Changing a nanobody against a RelE/ParE family toxin

The target is a bacterial RelE/ParE family toxin from a type II toxin-antitoxin system.

Target sequence: MDAEPPKLQARFYRTARGNEPVREWLKSFPKKDKKRIGEDISTIQFGWPVGYPTCRPLAHGIWEARTHLDDVIAQVYFFVAGDTMYLLHGIIKKTQETPKAAIDLARSRKQEIESELAKLRKRLGDKA

Starting nanobody, numbered sequentially along the chain: EVQLVESGGGLVQAGGSLRLSCVASGIDDDGFWLAWYRQPPGNERDWVATIFDERTYYADSVKGRFTVSRDNAKNTLYLQMNSLEPEDTATYYCWDWLDDIWGQGTLVTVSS

All structures and binding outcomes here are computer predictions, not laboratory measurements.

1. Problem: The binder's Asp100, in CDR3, grazes target Arg14 and Arg23. Is binding impaired by D100N? Solution: Not at all; it is predicted to be enhanced, and this candidate becomes the working design. Asn100 rests against Arg23, while binder Asp53 loses its salt bridge to target Lys35. The neutral amide may fit better here, though the contacts leave the reason unclear.

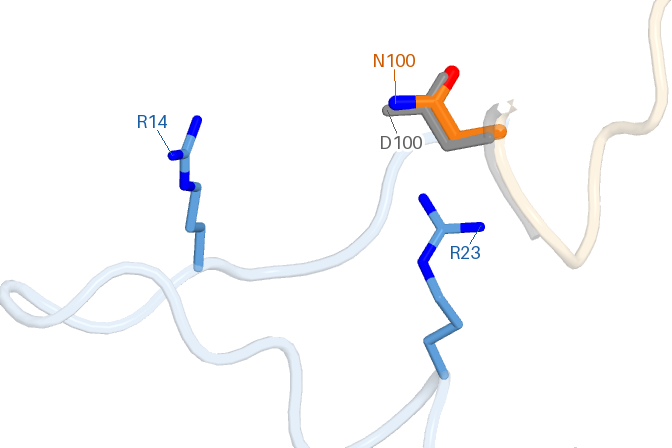
D100N beside target Arg14 and Arg23, with the old side chain gray, the new one orange and target residues blue. Only one of the repeated predictions is pictured each time, with dashes for its possible hydrogen bonds; the text goes by what most predictions agree on, which may be fewer bonds.

2. Problem: Binder Asp30 forms salt bridges with target Lys31 and Lys35, and binder Asp53 lies near the target's like-charged Glu39. Binder Leu98 touches target Leu26 and Lys27 and has a backbone hydrogen bond to Arg23. What happens to binding with D30A, D53T and L98N? Solution: It likely drops sharply, and no reliable bound arrangement emerges. Lost charge pairing or lost hydrophobic contact could be responsible.

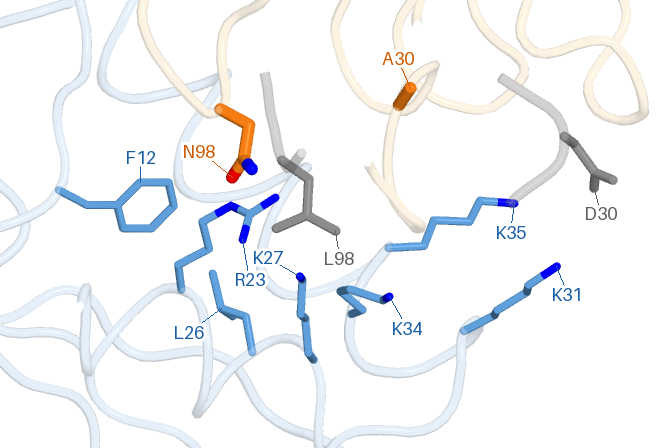
L98N and D30A with target Arg23, Leu26, Lys27, Lys31 and Lys35.

3. Problem: Binder Asp29 skims target Lys31 and Lys35, while binder Tyr57 and Asn100 lean on target Phe46 and Arg23, respectively. Do D29R, Y57E and N100T give better affinity than the working design has? Solution: No, much poorer predicted affinity, with the binder's placement uncertain. Arginine may repel the lysines, and glutamate may suit Phe46 poorly, but neither effect is isolated.

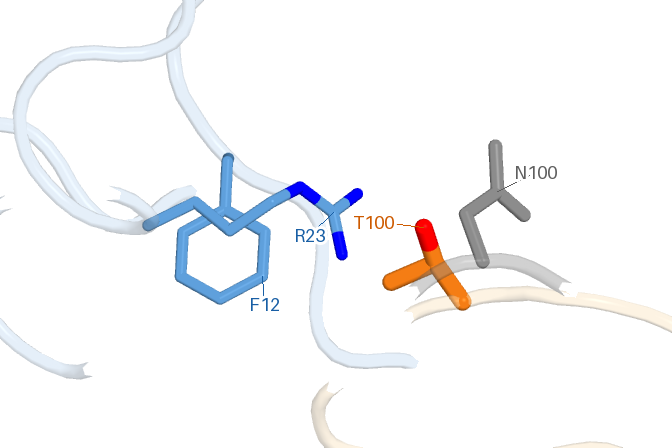
N100T, overlaid on the earlier design's pose, with target Phe12 and Arg23.

4. Problem: Asp99 in CDR3 makes a salt bridge with target Lys27. Is the interaction likely to be reinforced by D99N? Solution: Yes, the prediction is a reinforced interaction, and the change is kept. Asn99 hydrogen-bonds to Lys27, so a charge seems unnecessary here. Binder Asp53 regains its bridge to target Lys35, and target Lys34 exchanges contacts with binder Asp28 and Trp33 for packing with Phe32.

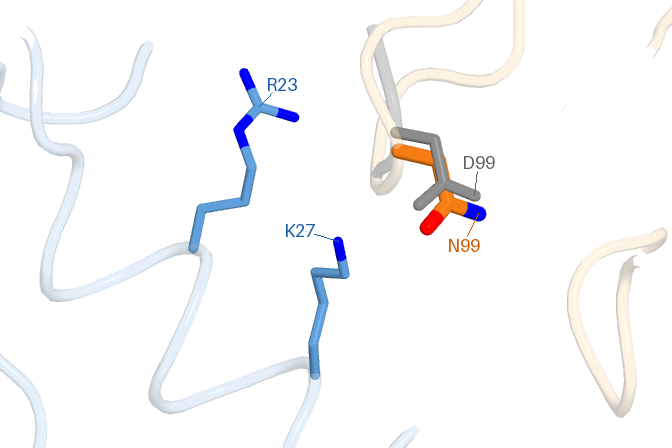
D99N with target Arg23 and Lys27.

5. Problem: Arg55 in CDR2 hydrogen-bonds to target Ser42, Thr43 and the Glu39 backbone. On a budget that covers only improved binding, does R55L qualify? Solution: It doesn't; predicted binding falls steeply. Leu55 lies against Glu39, but its side chain cannot make those hydrogen bonds, which probably matter with the present neighbors.

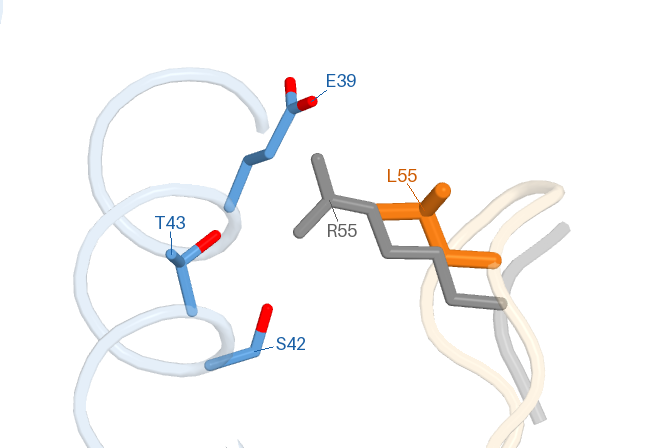
R55L with target Glu39, Ser42 and Thr43.

6. Problem: Binder Asp28 brushes target Lys31 and Lys34, and binder Tyr57 meets target Phe46. Trp97 in CDR3 nestles among target Ala10, Phe12, Leu26, Ile41 and Leu87, hydrogen-bonding to Ala10's backbone and, through its own backbone, to Arg23. How would D28L, Y57F and W97F alter the interaction? Solution: They are expected to weaken it greatly, leaving no dependable model of the complex. Phenylalanine lacks tryptophan's bulk and ring NH and may underfill this pocket, though the other changes could also be responsible.

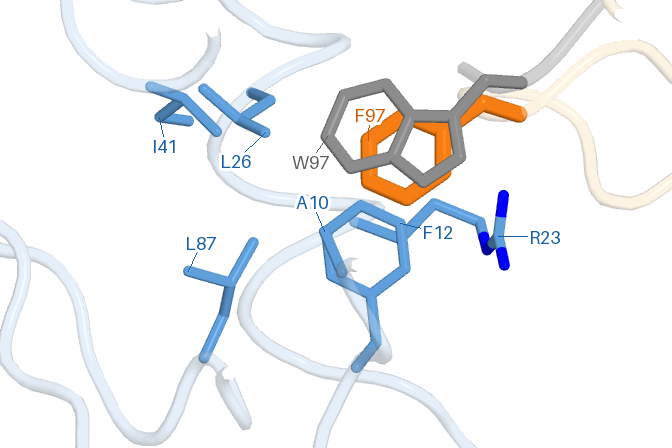
W97F with target Ala10, Phe12, Arg23, Leu26, Ile41 and Leu87.

7. Problem: Binder Asp28 hardly reaches target Lys31 and Lys34, whereas binder Asp29 touches the former and forms a salt bridge with the latter. Binder Asn100 contacts target Arg23. Is binding impaired by D28N, D29Y and N100I? Solution: Yes, severely in the prediction, and the binder cannot be placed with confidence. Removing acids beside a lysine-rich helix plausibly contributes.

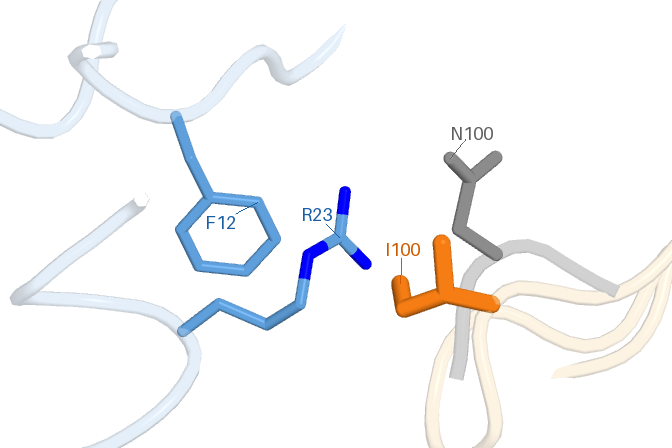
N100I, overlaid on the earlier design's pose, with target Phe12 and Arg23.

8. Problem: Phe52 in CDR2 covers target Gly38, Glu39 and Ser42. What happens to binding in the F52V candidate? Solution: It is predicted to stay about level, so the working design stands. Val52 still meets Glu39 and Ser42, and binder Phe32 picks up Gly38, suggesting that the ring at 52 is dispensable.

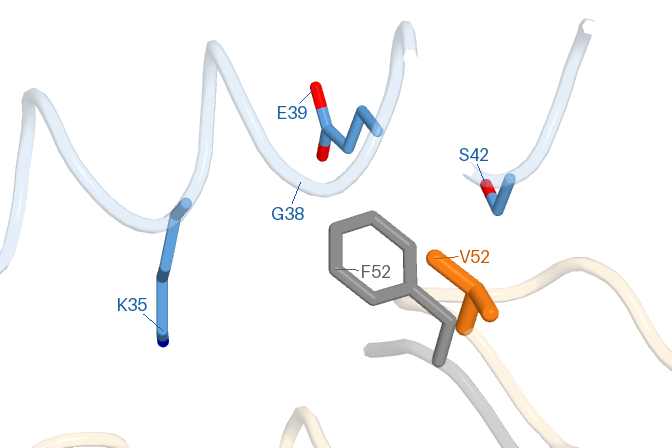
F52V with target Lys35, Gly38, Glu39 and Ser42.

9. Problem: Trp33 in CDR1 sits against target Leu26 and Gly38. Does W33Y give better affinity than the working design has? Solution: No, poorer computed affinity. Tyr33 instead touches and hydrogen-bonds to target Gln45, which in this setting may not repay the lost packing.

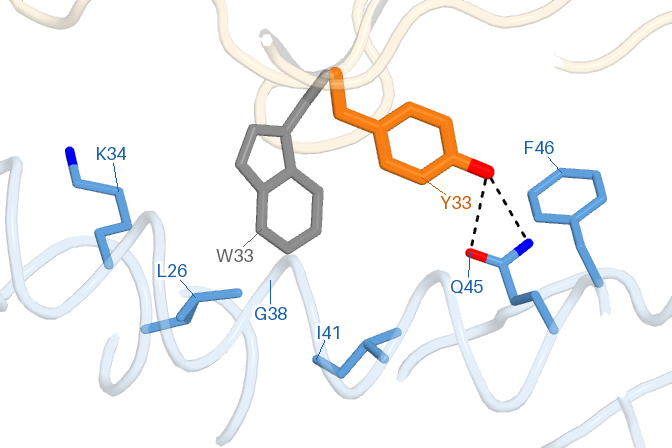
W33Y with target Leu26, Gly38 and Gln45.

10. Problem: Binder Arg55 hydrogen-bonds to target Glu39, Ser42 and Thr43, binder Tyr58 grazes target Lys7, and binder Asn99 hydrogen-bonds to target Lys27. Is the interaction likely to be reinforced by R55L, Y58Q and N99L? Solution: No, it is modelled as undermined. Leu55 only brushes Ser42, Gln58 finds no lasting partner, and Leu99 rests on Lys27. The missing hydrogen bonds are a possible cause.

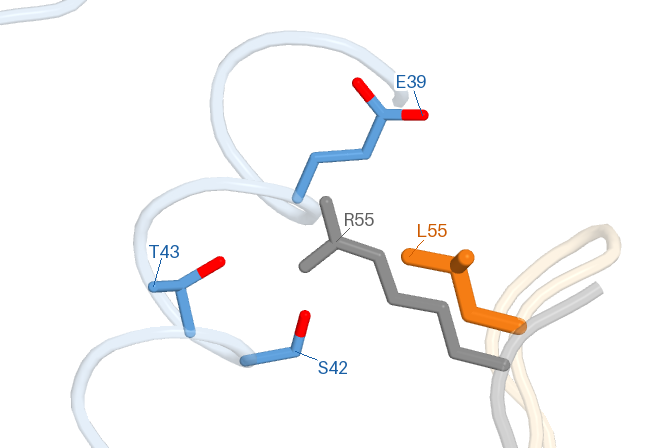
R55L with target Glu39, Ser42 and Thr43.

11. Problem: Binder Trp33 contacts target Leu26 and Gly38, while binder Phe52 packs and Arg55 hydrogen-bonds around target Glu39 and Ser42. If only improved binding merits the expense, do W33Y, F52V and R55L together qualify? Solution: They do; predicted binding rises greatly, making this the working design. Tyr33 hydrogen-bonds to target Gln45, Val52 meets Glu39 and Ser42, and Leu55 touches Glu39. Binder Asp30 gains salt bridges to target Lys27 and Lys34, and binder Phe32 reaches Gly38. None of these changes helps alone, so shrinking the side chains together may let the loops settle differently.

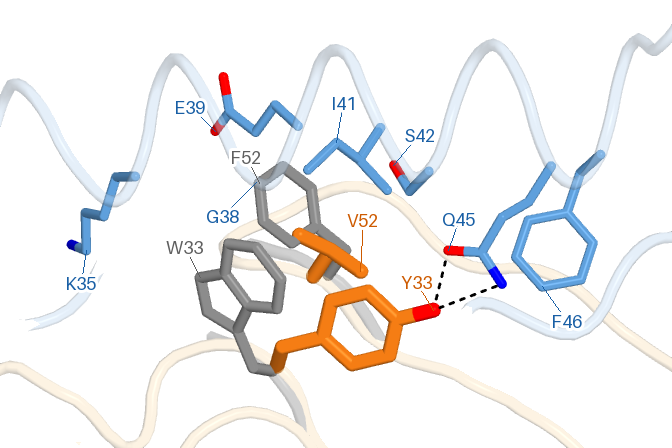
F52V and W33Y with target Gly38, Glu39, Ser42 and Gln45.

12. Problem: Binder Tyr33 hydrogen-bonds to target Gln45. How would Y33R alter the interaction? Solution: It is predicted to weaken it considerably. Arg33 also bonds to Gln45, so that contact does not explain the loss; shape or charge may.

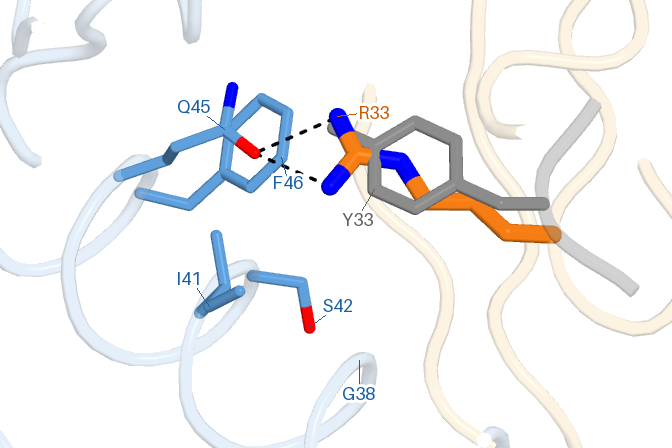
Y33R with target Ile41, Ser42 and Gln45.

13. Problem: The working design retains Tyr33 and its bond to target Gln45. Is binding impaired by Y33T? Solution: Yes, modelled binding is heavily impaired. Thr33, probably too short, keeps no stable contact with the target. Binder Asp30 loses its salt bridge to target Lys27, although binder Asp29 gains one to target Lys34.

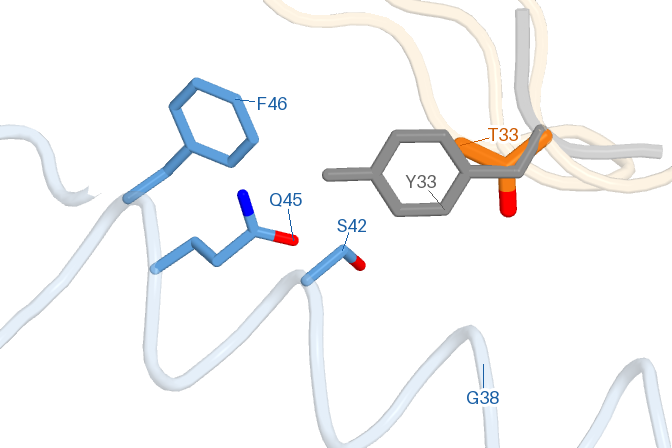
Y33T with target Gly38, Ser42, Gln45 and Phe46.

14. Problem: Tyr57 in CDR2 lies against target Ser42 and Phe46 and hydrogen-bonds to the serine. What happens to binding with Y57F? Solution: It is expected to plunge, and the complex's geometry becomes uncertain. Only the hydroxyl is removed, which suggests that its bond to Ser42 matters.

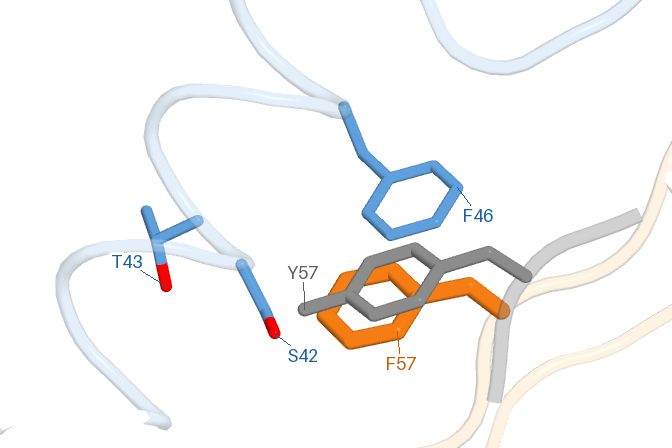
Y57F with target Ser42, Thr43 and Phe46.

15. Problem: Leu98 in CDR3 presses on target Leu26 and Lys27, with a backbone hydrogen bond to Arg23. Does L98I improve on the working design's affinity? Solution: No, predicted affinity is far poorer. Ile98 merely skims target Phe12, Arg23 and Lys34, and binder Asp30 loses its bridge to Lys27. Branching closer to the backbone may spoil the fit.

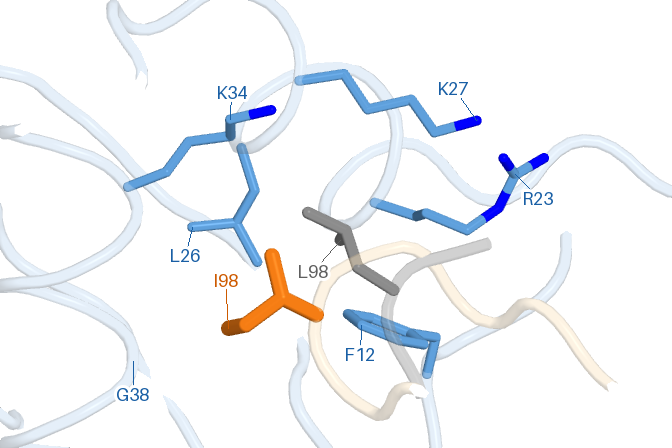
L98I with target Phe12, Arg23, Leu26, Lys27 and Lys34.

16. Problem: Phe32 in CDR1 lies across target Lys34, Lys35 and Gly38. Is the interaction likely to be reinforced by F32M? Solution: No, it is predicted to be badly undermined, with no trustworthy placement of the binder. Flexible methionine may cover the helix around the small glycine less well than a flat ring does.

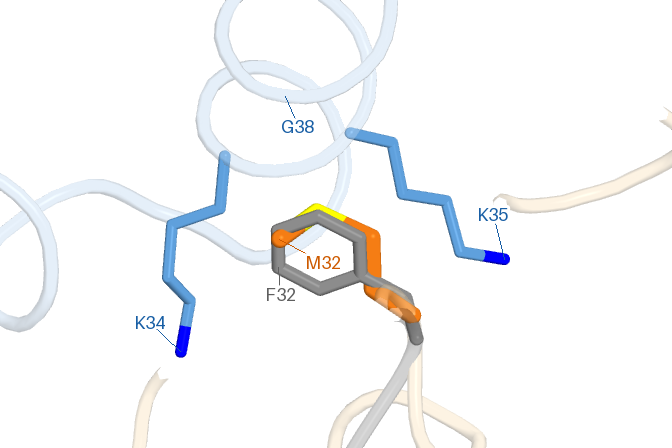
F32M with target Lys34, Lys35 and Gly38.

17. Problem: Binder Phe32 contacts target Lys34, Lys35 and Gly38, binder Asp53 pairs with Lys35 near target Glu39, and binder Asn99 hydrogen-bonds to target Lys27. With funds only for improved binding, do F32Y, D53W and N99V qualify? Solution: They don't; computed binding drops markedly. Tyr32 keeps only Lys34, Trp53 spreads over target Lys31, Lys35 and Glu39, and Val99 grazes target Arg23. Salt bridges to target Lys7, Lys27 and Lys35 vanish, perhaps outweighing the new packing.

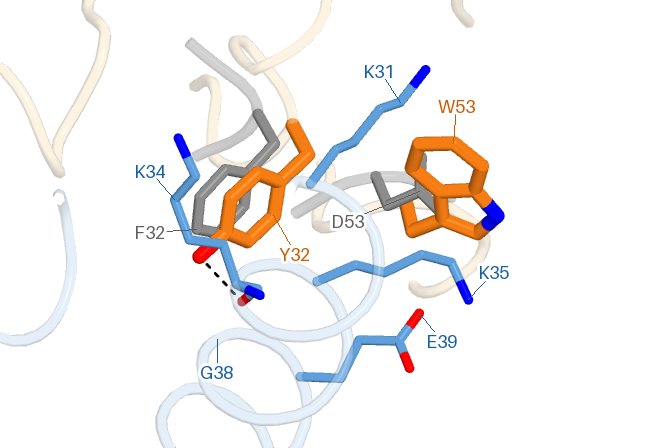
D53W and F32Y with target Lys31, Lys34, Lys35, Gly38 and Glu39.

The best design is candidate 11, which carries W33Y, F52V, R55L, D99N and D100N. It has a confidently modelled interface and is predicted to bind far better than the starting nanobody.

Final sequence: EVQLVESGGGLVQAGGSLRLSCVASGIDDDGFYLAWYRQPPGNERDWVATIVDELTYYADSVKGRFTVSRDNAKNTLYLQMNSLEPEDTATYYCWDWLNNIWGQGTLVTVSS

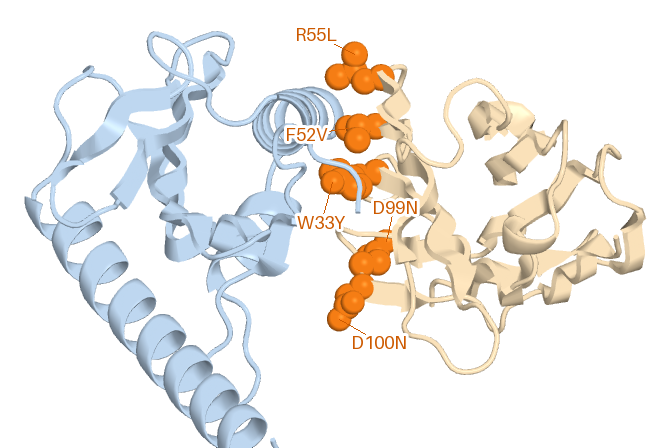
The whole final complex, with the target pale blue, the binder pale orange and side chains that differ from the start as orange spheres.

For this target, the predictions favor a CDR3 with Trp97 in the hydrophobic pocket, Leu98 against target Leu26 and Lys27, and neutral amides over acids at 99 and 100. The target's lysines appear to suit acids at binder positions 30, 53 and 60. Along its helix, the predictions favor the binder's Phe32 ring and tyrosines at 33 and 57, which hydrogen-bond to target Gln45 and Ser42. Binder Tyr33, Val52 and Leu55 help as a set, but not singly.

The predictions argue against methionine at binder position 32, arginine or threonine at 33, phenylalanine at 57 and isoleucine at 98. Stripping acids from CDR1 also looks risky, though that evidence comes only from combined changes.